A phenylalanine on a loop near the end of the target's chain helps form an aromatic patch, bordered by polar and charged side chains. The target is a bacterial type II toxin-antitoxin system toxin of the RelE/ParE family, and the binder is a helical minibinder of 65 residues.

Target: MQRWKIAFYENEDGNYPVQDYLFDGKNETDFIVIFNVIQRLSRIGQYLLDTNMAKRLGGDLYELRKNRHRIIYAQDGDRFILLSAFLKKTQKTPTKELIRAKKHLEKYRKTGKCLEFNIPDSR

Starting design: MKLVNKYISKLSKKQKKKLAKYEKDLKVYRKVTLKAIKDMGEDPSKVSDEELEERVISFIAFLVQ

Predicted complex (target, then binder):
């Protein structure tokens, strides 16, 4: 059962960079595996930080981790906003990815624009 | 299966057309999800059929949004 809402950051062009990353040219295994990590975040929230699937980056930023995939997110009440995504090249999150996510978070806080994903009512 | 079929029957024609593009992903979803559950430290044999159906429904909802 979902306990936290998941939302995708919407950029100025009306696109969703994280959603686009997930759908971009991937095989079914990577997509399903990353989606399962997102679903677990939705179910247990920040208890995910007790695992290797999430990491605190500092400030308000956190990172989902699976294989080489990285998704930077923030918490907004009962919602996790997915801000940016990238392929890991080094152990440390690159400074450019932190700056990008911080800019996306700032814009999200000003506009409130996102694509919220909710588990549908099974009834 | 019952919950998933009920959910699919409620989808619009446009959503069903969109879902058809992911037939391959749906075919392997159960197997990959059970493996992912195990890799996350849970026991996949303790995941009820109802919970697995809910996860499939959530995946379908994401695909057709």
């Amino acid at each position: 059962m979902q306990r936290w809402k998941i939302a995708f950051y919407e950029n100025e062009d009306g696109n969703y960079p994280v959603q686009d990353y997930l759908f971009d040219g991937k095989n079914e295994t990577d997509f399903i595996v990353i989606f399962n990590v997102i679903q677990r975040l939705s179910r247990i929230g920040q208890y995910l930080l007790d695992t290797n699937m999430a990491k605190r980056l500092g400030g308000d930023l956190y990172e989902l981790r699976k294989n080489r995939h990285r998704i930077i997110y923030a918490q907004d009440g009962d919602r996790f906003i997915l801000l940016s995504a990238f392929l890991k090249k080094t152990q440390k999150t690159p400074t450019k990815e932190l700056i990008r996510a911080k800019k996306h978070l700032e814009k999200y806080r000003k506009t409130g624009k996102c694509l919220e994903f909710n588990i549908p009512d099974s009834r | 299966m019952k919950l998933v079929n009920k959910y699919i029957s409620k989808l619009s024609k446009k959503q069903k057309k969109k879902l058809a593009k992911y037939e391959k992903d749906l075919k392997v979803y159960r197997k990959v999800t059970l493996k992912a559950i195990k890799d996350m430290g849970e026991d996949p044999s303790k995941v009820s059929d109802e919970e697995l159906e809910e996860r499939v429904i959530s995946f379908i909802a994401f695909l057709v949004q």

The structures and outcomes here are all computed, and none has been checked by experiment. Each mutant is made from the current lead and compared with it. Replacements are always in the binder.

## Aromatic patch

Problem: K24 has no steady partner, D25 grazes target F31 and I32, and F62 nestles among target F8, F23, F31, F35 and F117. What follows from K to I at position 24, D to L at 25 and F to I at 62?

Solution: The mutant ranks far lower, with no reliable pose. Losing the ring at 62 is a plausible cause, though not isolated.

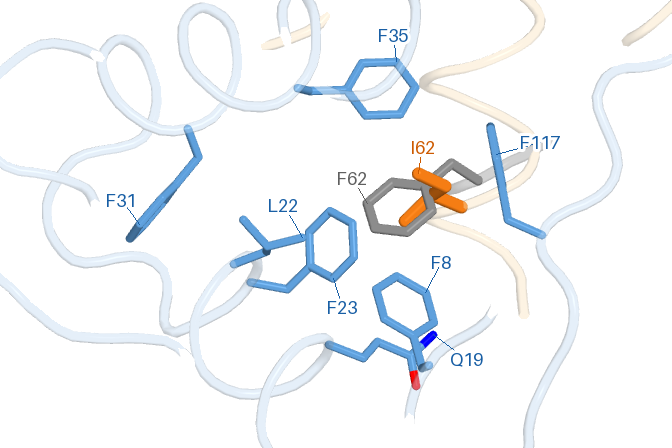
F to I at 62 among target F23, F31, F35 and F117, with the old side chain gray, the new orange and the target blue. These views use one predicted model apiece and draw its polar contacts as dashes; the text follows the consensus of the predictions, so the two can differ.

## A hydroxyl

Problem: Y29, on helix 2, rests on target I32 and hydrogen-bonds to target Q39. What does Y to F at position 29 do?

Solution: Predicted affinity is lower, and the placement is uncertain. Only the hydroxyl is removed, suggesting that it matters.

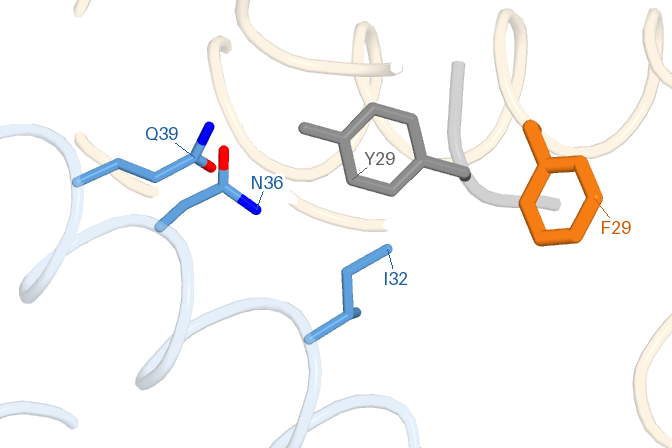
Y to F at 29, near target I32, N36 and Q39.

## Side-chain length

Problem: V32 touches target I32, T33 hydrogen-bonds to target N36, and I57 brushes target P120. How do V to M at position 32, T to Q at 33 and I to G at 57 fare?

Solution: The mutant comes out behind in the prediction, without a dependable pose. Longer side chains may crowd the interface, or glycine may loosen helix 3.

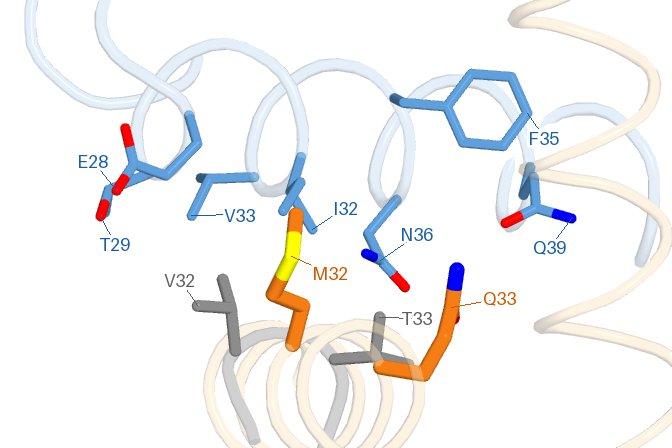
V to M at 32 and T to Q at 33, overlaid on the earlier pose near target I32 and N36.

## Helix 1

Problem: Y7 lies against target P120. What comes of Y to F at position 7?

Solution: The mutant is predicted to bind worse, and its pose is unsettled. The known contact does not explain why the hydroxyl should matter.

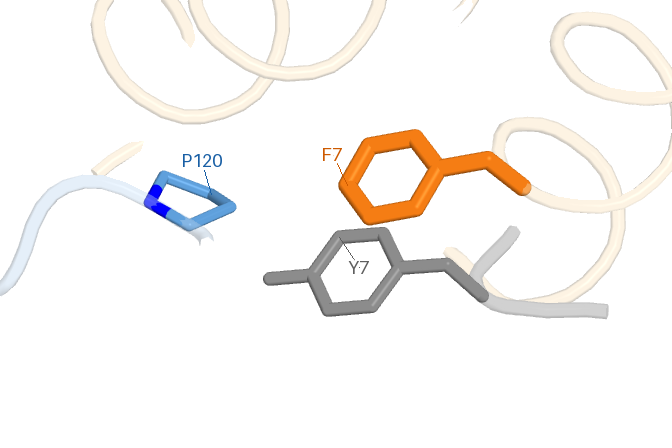
Y to F at 7, beside target P120.

## Around the proline

Problem: Y7 and A61 both meet target P120, and A61 also meets target F117. What about Y to I at position 7 with A to V at 61?

Solution: The predicted effect is negative, with no trustworthy pose. Proline often packs well against aromatic rings, so isoleucine may be a poor substitute, or valine may lack room.

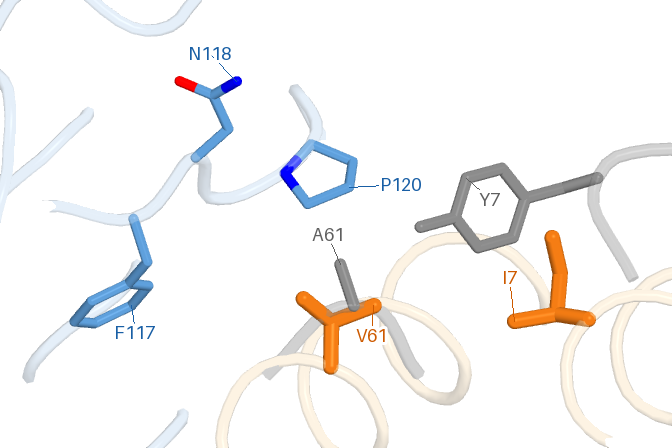
Y to I at 7 and A to V at 61, near target F117 and P120.

## Branching on helix 3

Problem: S58 hydrogen-bonds to target Q39, and L63 leans on target F23 and F31. How do S to T at position 58 and L to I at 63 compare?

Solution: This mutant ranks higher and becomes the current lead. T58 packs against target F35, F117 and I119, while I63 only skims target F23. Threonine's extra methyl may fill a hydrophobic gap, though neither replacement is tried alone.

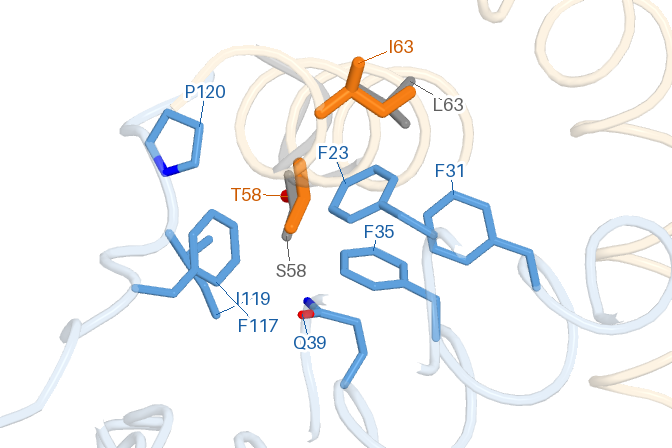
S to T at 58 and L to I at 63, with target F23, F31, F35, F117 and I119.

## Bulk and polarity

Problem: V32 touches target I32, I57 meets target P120 and S122, and T58 sits against target F35, F117 and I119. What happens with V to W at position 32, I to T at 57 and T to I at 58?

Solution: Predicted affinity is much lower. W32 retains its partner, T57 keeps only target P120, and I58 adds target Q39. Despite new polar contacts elsewhere, binder T33 loses its bond to target N36 and binder Y29 leaves target I32. The added bulk may disturb the fit.

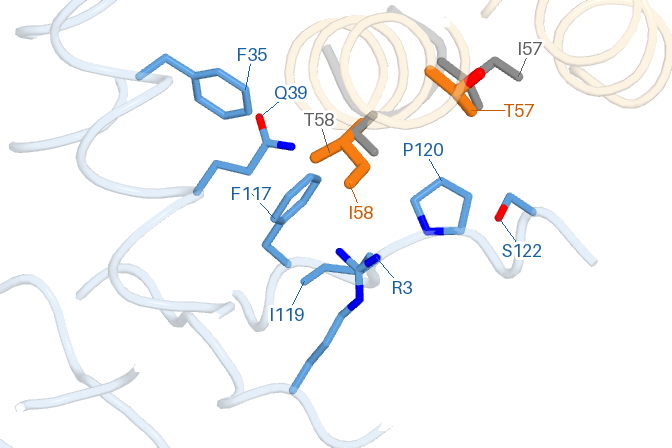
T to I at 58 and I to T at 57, near target F35, Q39, F117 and P120.

## Two helices

Problem: D39 grazes target K66, M40 contacts target N36, V37, R40 and M53, and F59 lies on target F31, I32 and F35. What results from D to Q at position 39, M to Y at 40 and F to R at 59?

Solution: The mutant falls far behind in the prediction and has no reliable pose. Burying arginine's charge among hydrophobic residues is one likely cost.

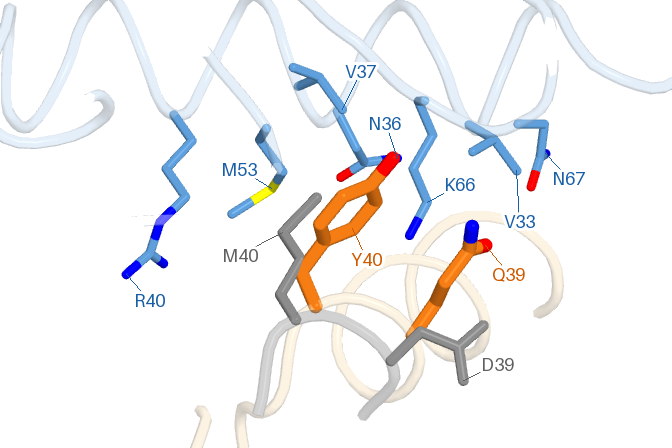
M to Y at 40 and D to Q at 39, overlaid on the earlier pose near target R40, M53 and K66.

## The hydroxyl revisited

Problem: In the current lead, Y29 rests on target I32 without a steady hydrogen bond. What does Y to F at position 29 do here?

Solution: It ranks far lower, and the placement is again uncertain. The hydroxyl still seems important, although this lead's contacts do not show why.

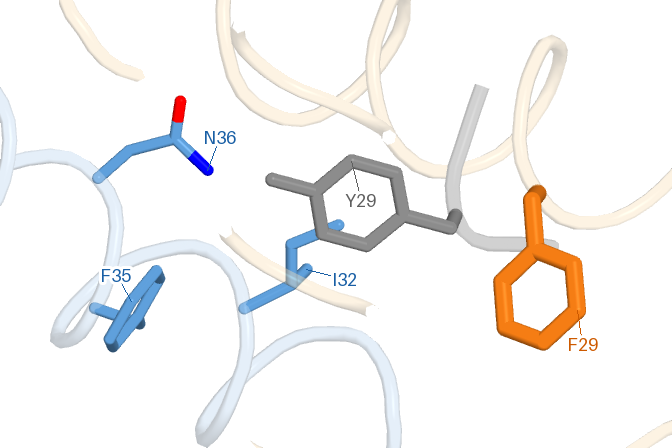
Y to F at 29, near target I32, F35 and N36.

## Small polar residues

Problem: Y22 packs against target F23 and F31, and I57 against target P120 and S122. How do Y to S at position 22 and I to N at 57 fare?

Solution: The mutant is predicted to bind much worse, with no dependable pose. Both replacements remove hydrophobic surface, and either could be responsible.

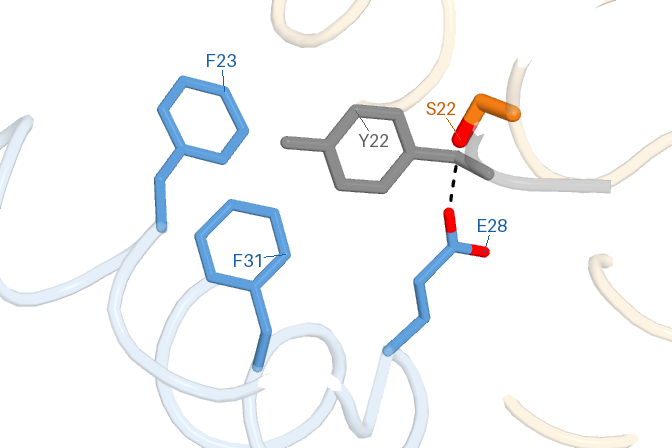
Y to S at 22, beside target F23 and F31.

## End of helix 2

Problem: M40 reaches target N36, V37, R40 and M53. What follows from M to H at position 40?

Solution: The predicted effect is strongly negative, and the pose is unresolved. As tyrosine here also belongs to a lower-ranked mutant, this spot may prefer a flexible chain to a ring.

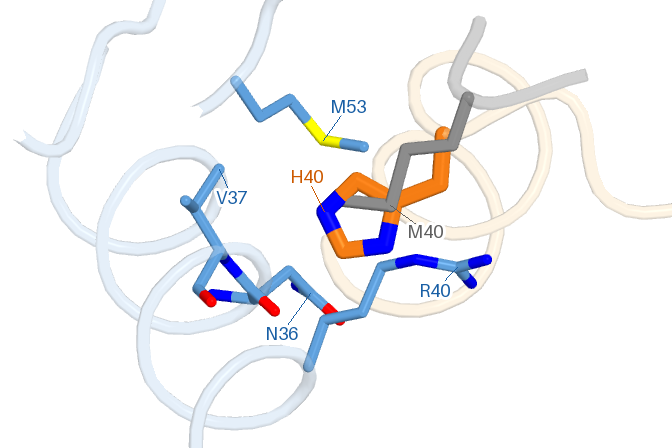
M to H at 40, overlaid on the earlier pose near target V37, R40 and M53.

## Charges

Problem: A36 touches target N36, E53 has no steady partner, and R55 hydrogen-bonds to target N36 but lies near the like charge of target R43. What about A to D at position 36, E to Q at 53 and R to M at 55?

Solution: The mutant comes out far ahead in the prediction and becomes the current lead. D36 meets target V33 and forms a salt bridge with target K66, M55 makes a backbone hydrogen bond with target Q39, and Q53 stays free. Binder Y29 gains a bond to target N36. Better charge matching probably helps, but the credit cannot be divided.

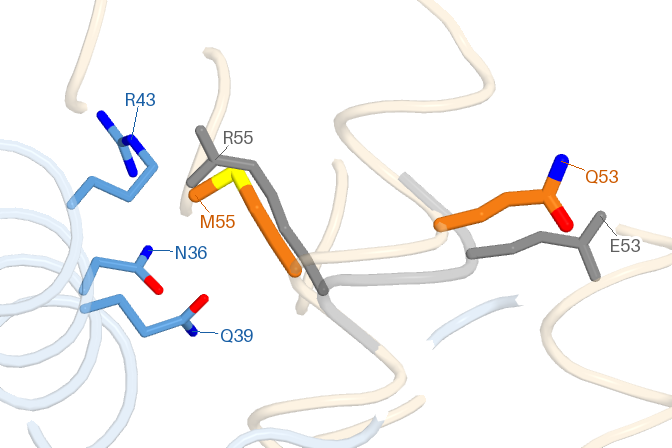
R to M at 55 and E to Q at 53, with target N36, Q39 and R43.

## End of helix 3

Problem: I63 now rests on target F31. What does I to F at position 63 bring?

Solution: Predicted affinity is lower. F63 reaches target F23 as well, but binder Y22, F59 and F62 lose target F23, I32 and F31, respectively. The ring seems to displace its neighbours.

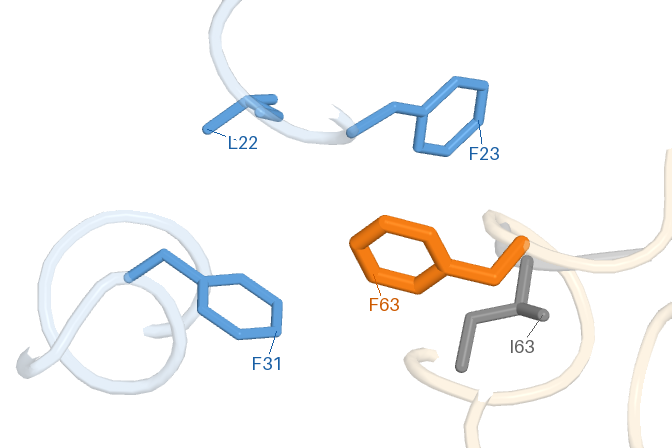
I to F at 63, near target L22, F23 and F31.

## An edge position

Problem: D25 makes only glancing contact with target F31 and I32. What comes of D to H at position 25?

Solution: The mutant is predicted to bind better and becomes the current lead. H25 packs against target E28 and F31, although binder I63 lets go of the latter. Histidine likely supplies a ring for packing while removing a negative charge near a glutamate.

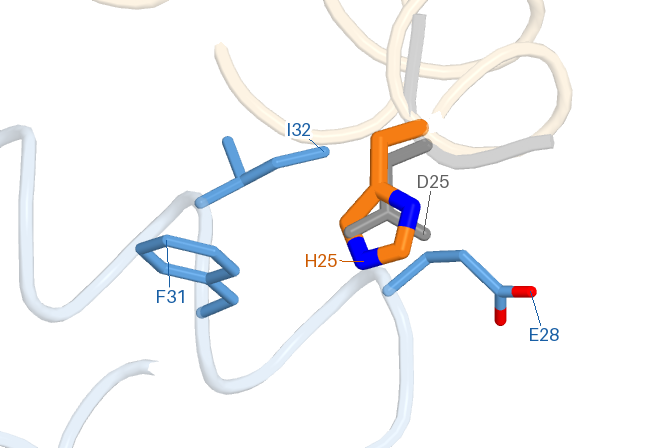
D to H at 25, with target E28, F31 and I32.

## Polar alternatives

Problem: H25 lies on target E28 and F31, while D36 touches target V33 and pairs with target K66. How do H to Q at position 25 and D to E at 36 compare?

Solution: This mutant ranks lower. E36 keeps the salt bridge and adds a bond to target N36, while Q25 trades target F31 for I32. The lost ring or glutamate's greater flexibility may outweigh the added contacts.

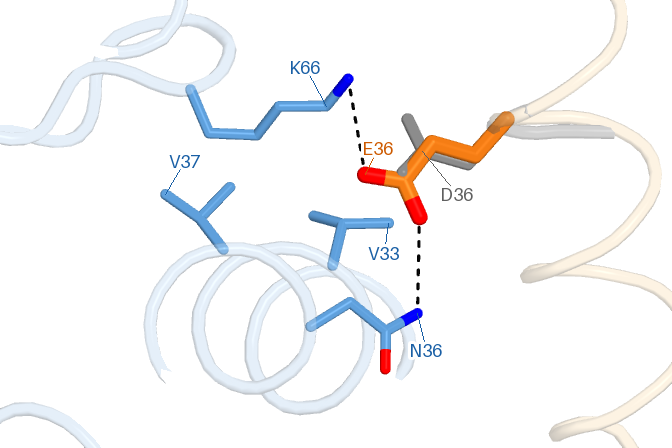
D to E at 36, near target V33, N36 and K66.

## Middle of helix 2

Problem: Y29 touches target I32 and hydrogen-bonds to target N36 and Q39, while V32 meets target T29 and I32. What happens with Y to T at position 29 and V to I at 32?

Solution: Predicted affinity is far lower. Both new residues keep the packing partners, but the hydrogen bonds from position 29 vanish. Threonine is probably too short to deliver its hydroxyl.

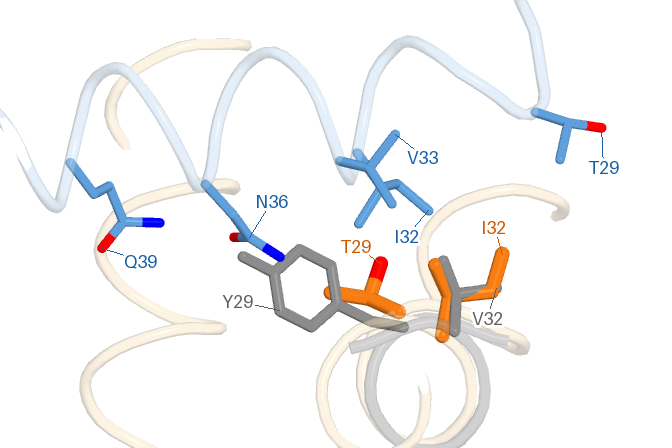
Y to T at 29 and V to I at 32, near target I32, N36 and Q39.

## Ring positions

Problem: Y7 contacts target P120, H25 target E28 and F31, and F59 target F31 and F35. What results from Y to H at position 7, H to N at 25 and F to M at 59?

Solution: The mutant lands far behind in the prediction, without a trustworthy pose. Each replacement shrinks or removes a ring, which may weaken packing.

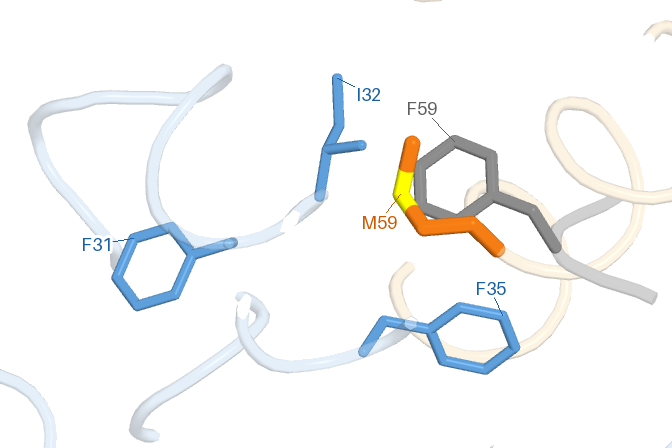
F to M at 59, near target F31, I32 and F35.

## Beside the target loop

Problem: I57 lightly brushes target P120 and S122. What does I to Y at position 57 do?

Solution: The predicted effect is strongly negative. Y57 finds no steady partner, the pose shifts, and binder Y22 leaves target F23 and F31. The large ring may not fit the original arrangement.

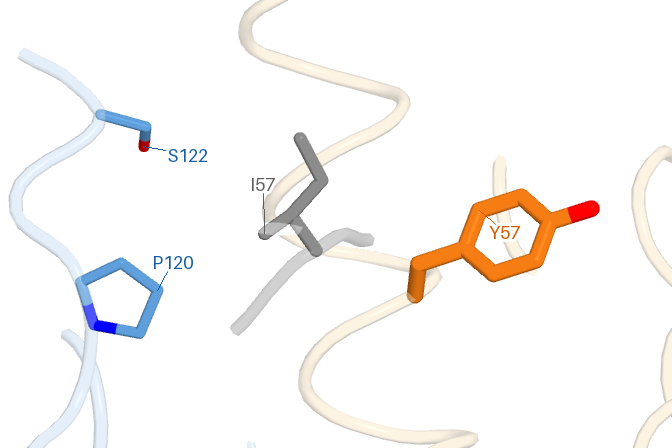
I to Y at 57, near target P120 and S122.

## What the target wants

The best design is the lead carrying H25, D36, Q53, M55, T58 and I63. It ranks far higher than the start, and its predicted interface is confident.

Final design: MKLVNKYISKLSKKQKKKLAKYEKHLKVYRKVTLKDIKDMGEDPSKVSDEELQEMVITFIAFIVQ

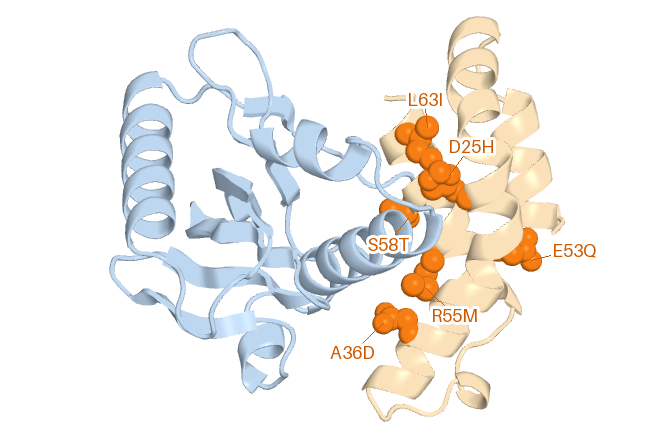
The final complex, with the target pale blue, the binder pale orange and side chains that differ from the start as orange spheres.

The predictions favor aromatic binder residues at 22, 59 and 62 against the target's phenylalanines, with compact T58 and A61 beside target F117, though these positions are changed only in combination. Single replacements support tyrosine at 7 and 29, histidine at 25 and methionine at 40. Along the polar border, the favored design has Y29 and T33 bonding to target N36, D36 pairing with target K66, and an uncharged residue at 55 near target R43.

The predictions disfavor removing either the Y7 or Y29 hydroxyl and placing rings at 40, 57 or 63. An added contact is a poor bargain when it appears to push established ones aside.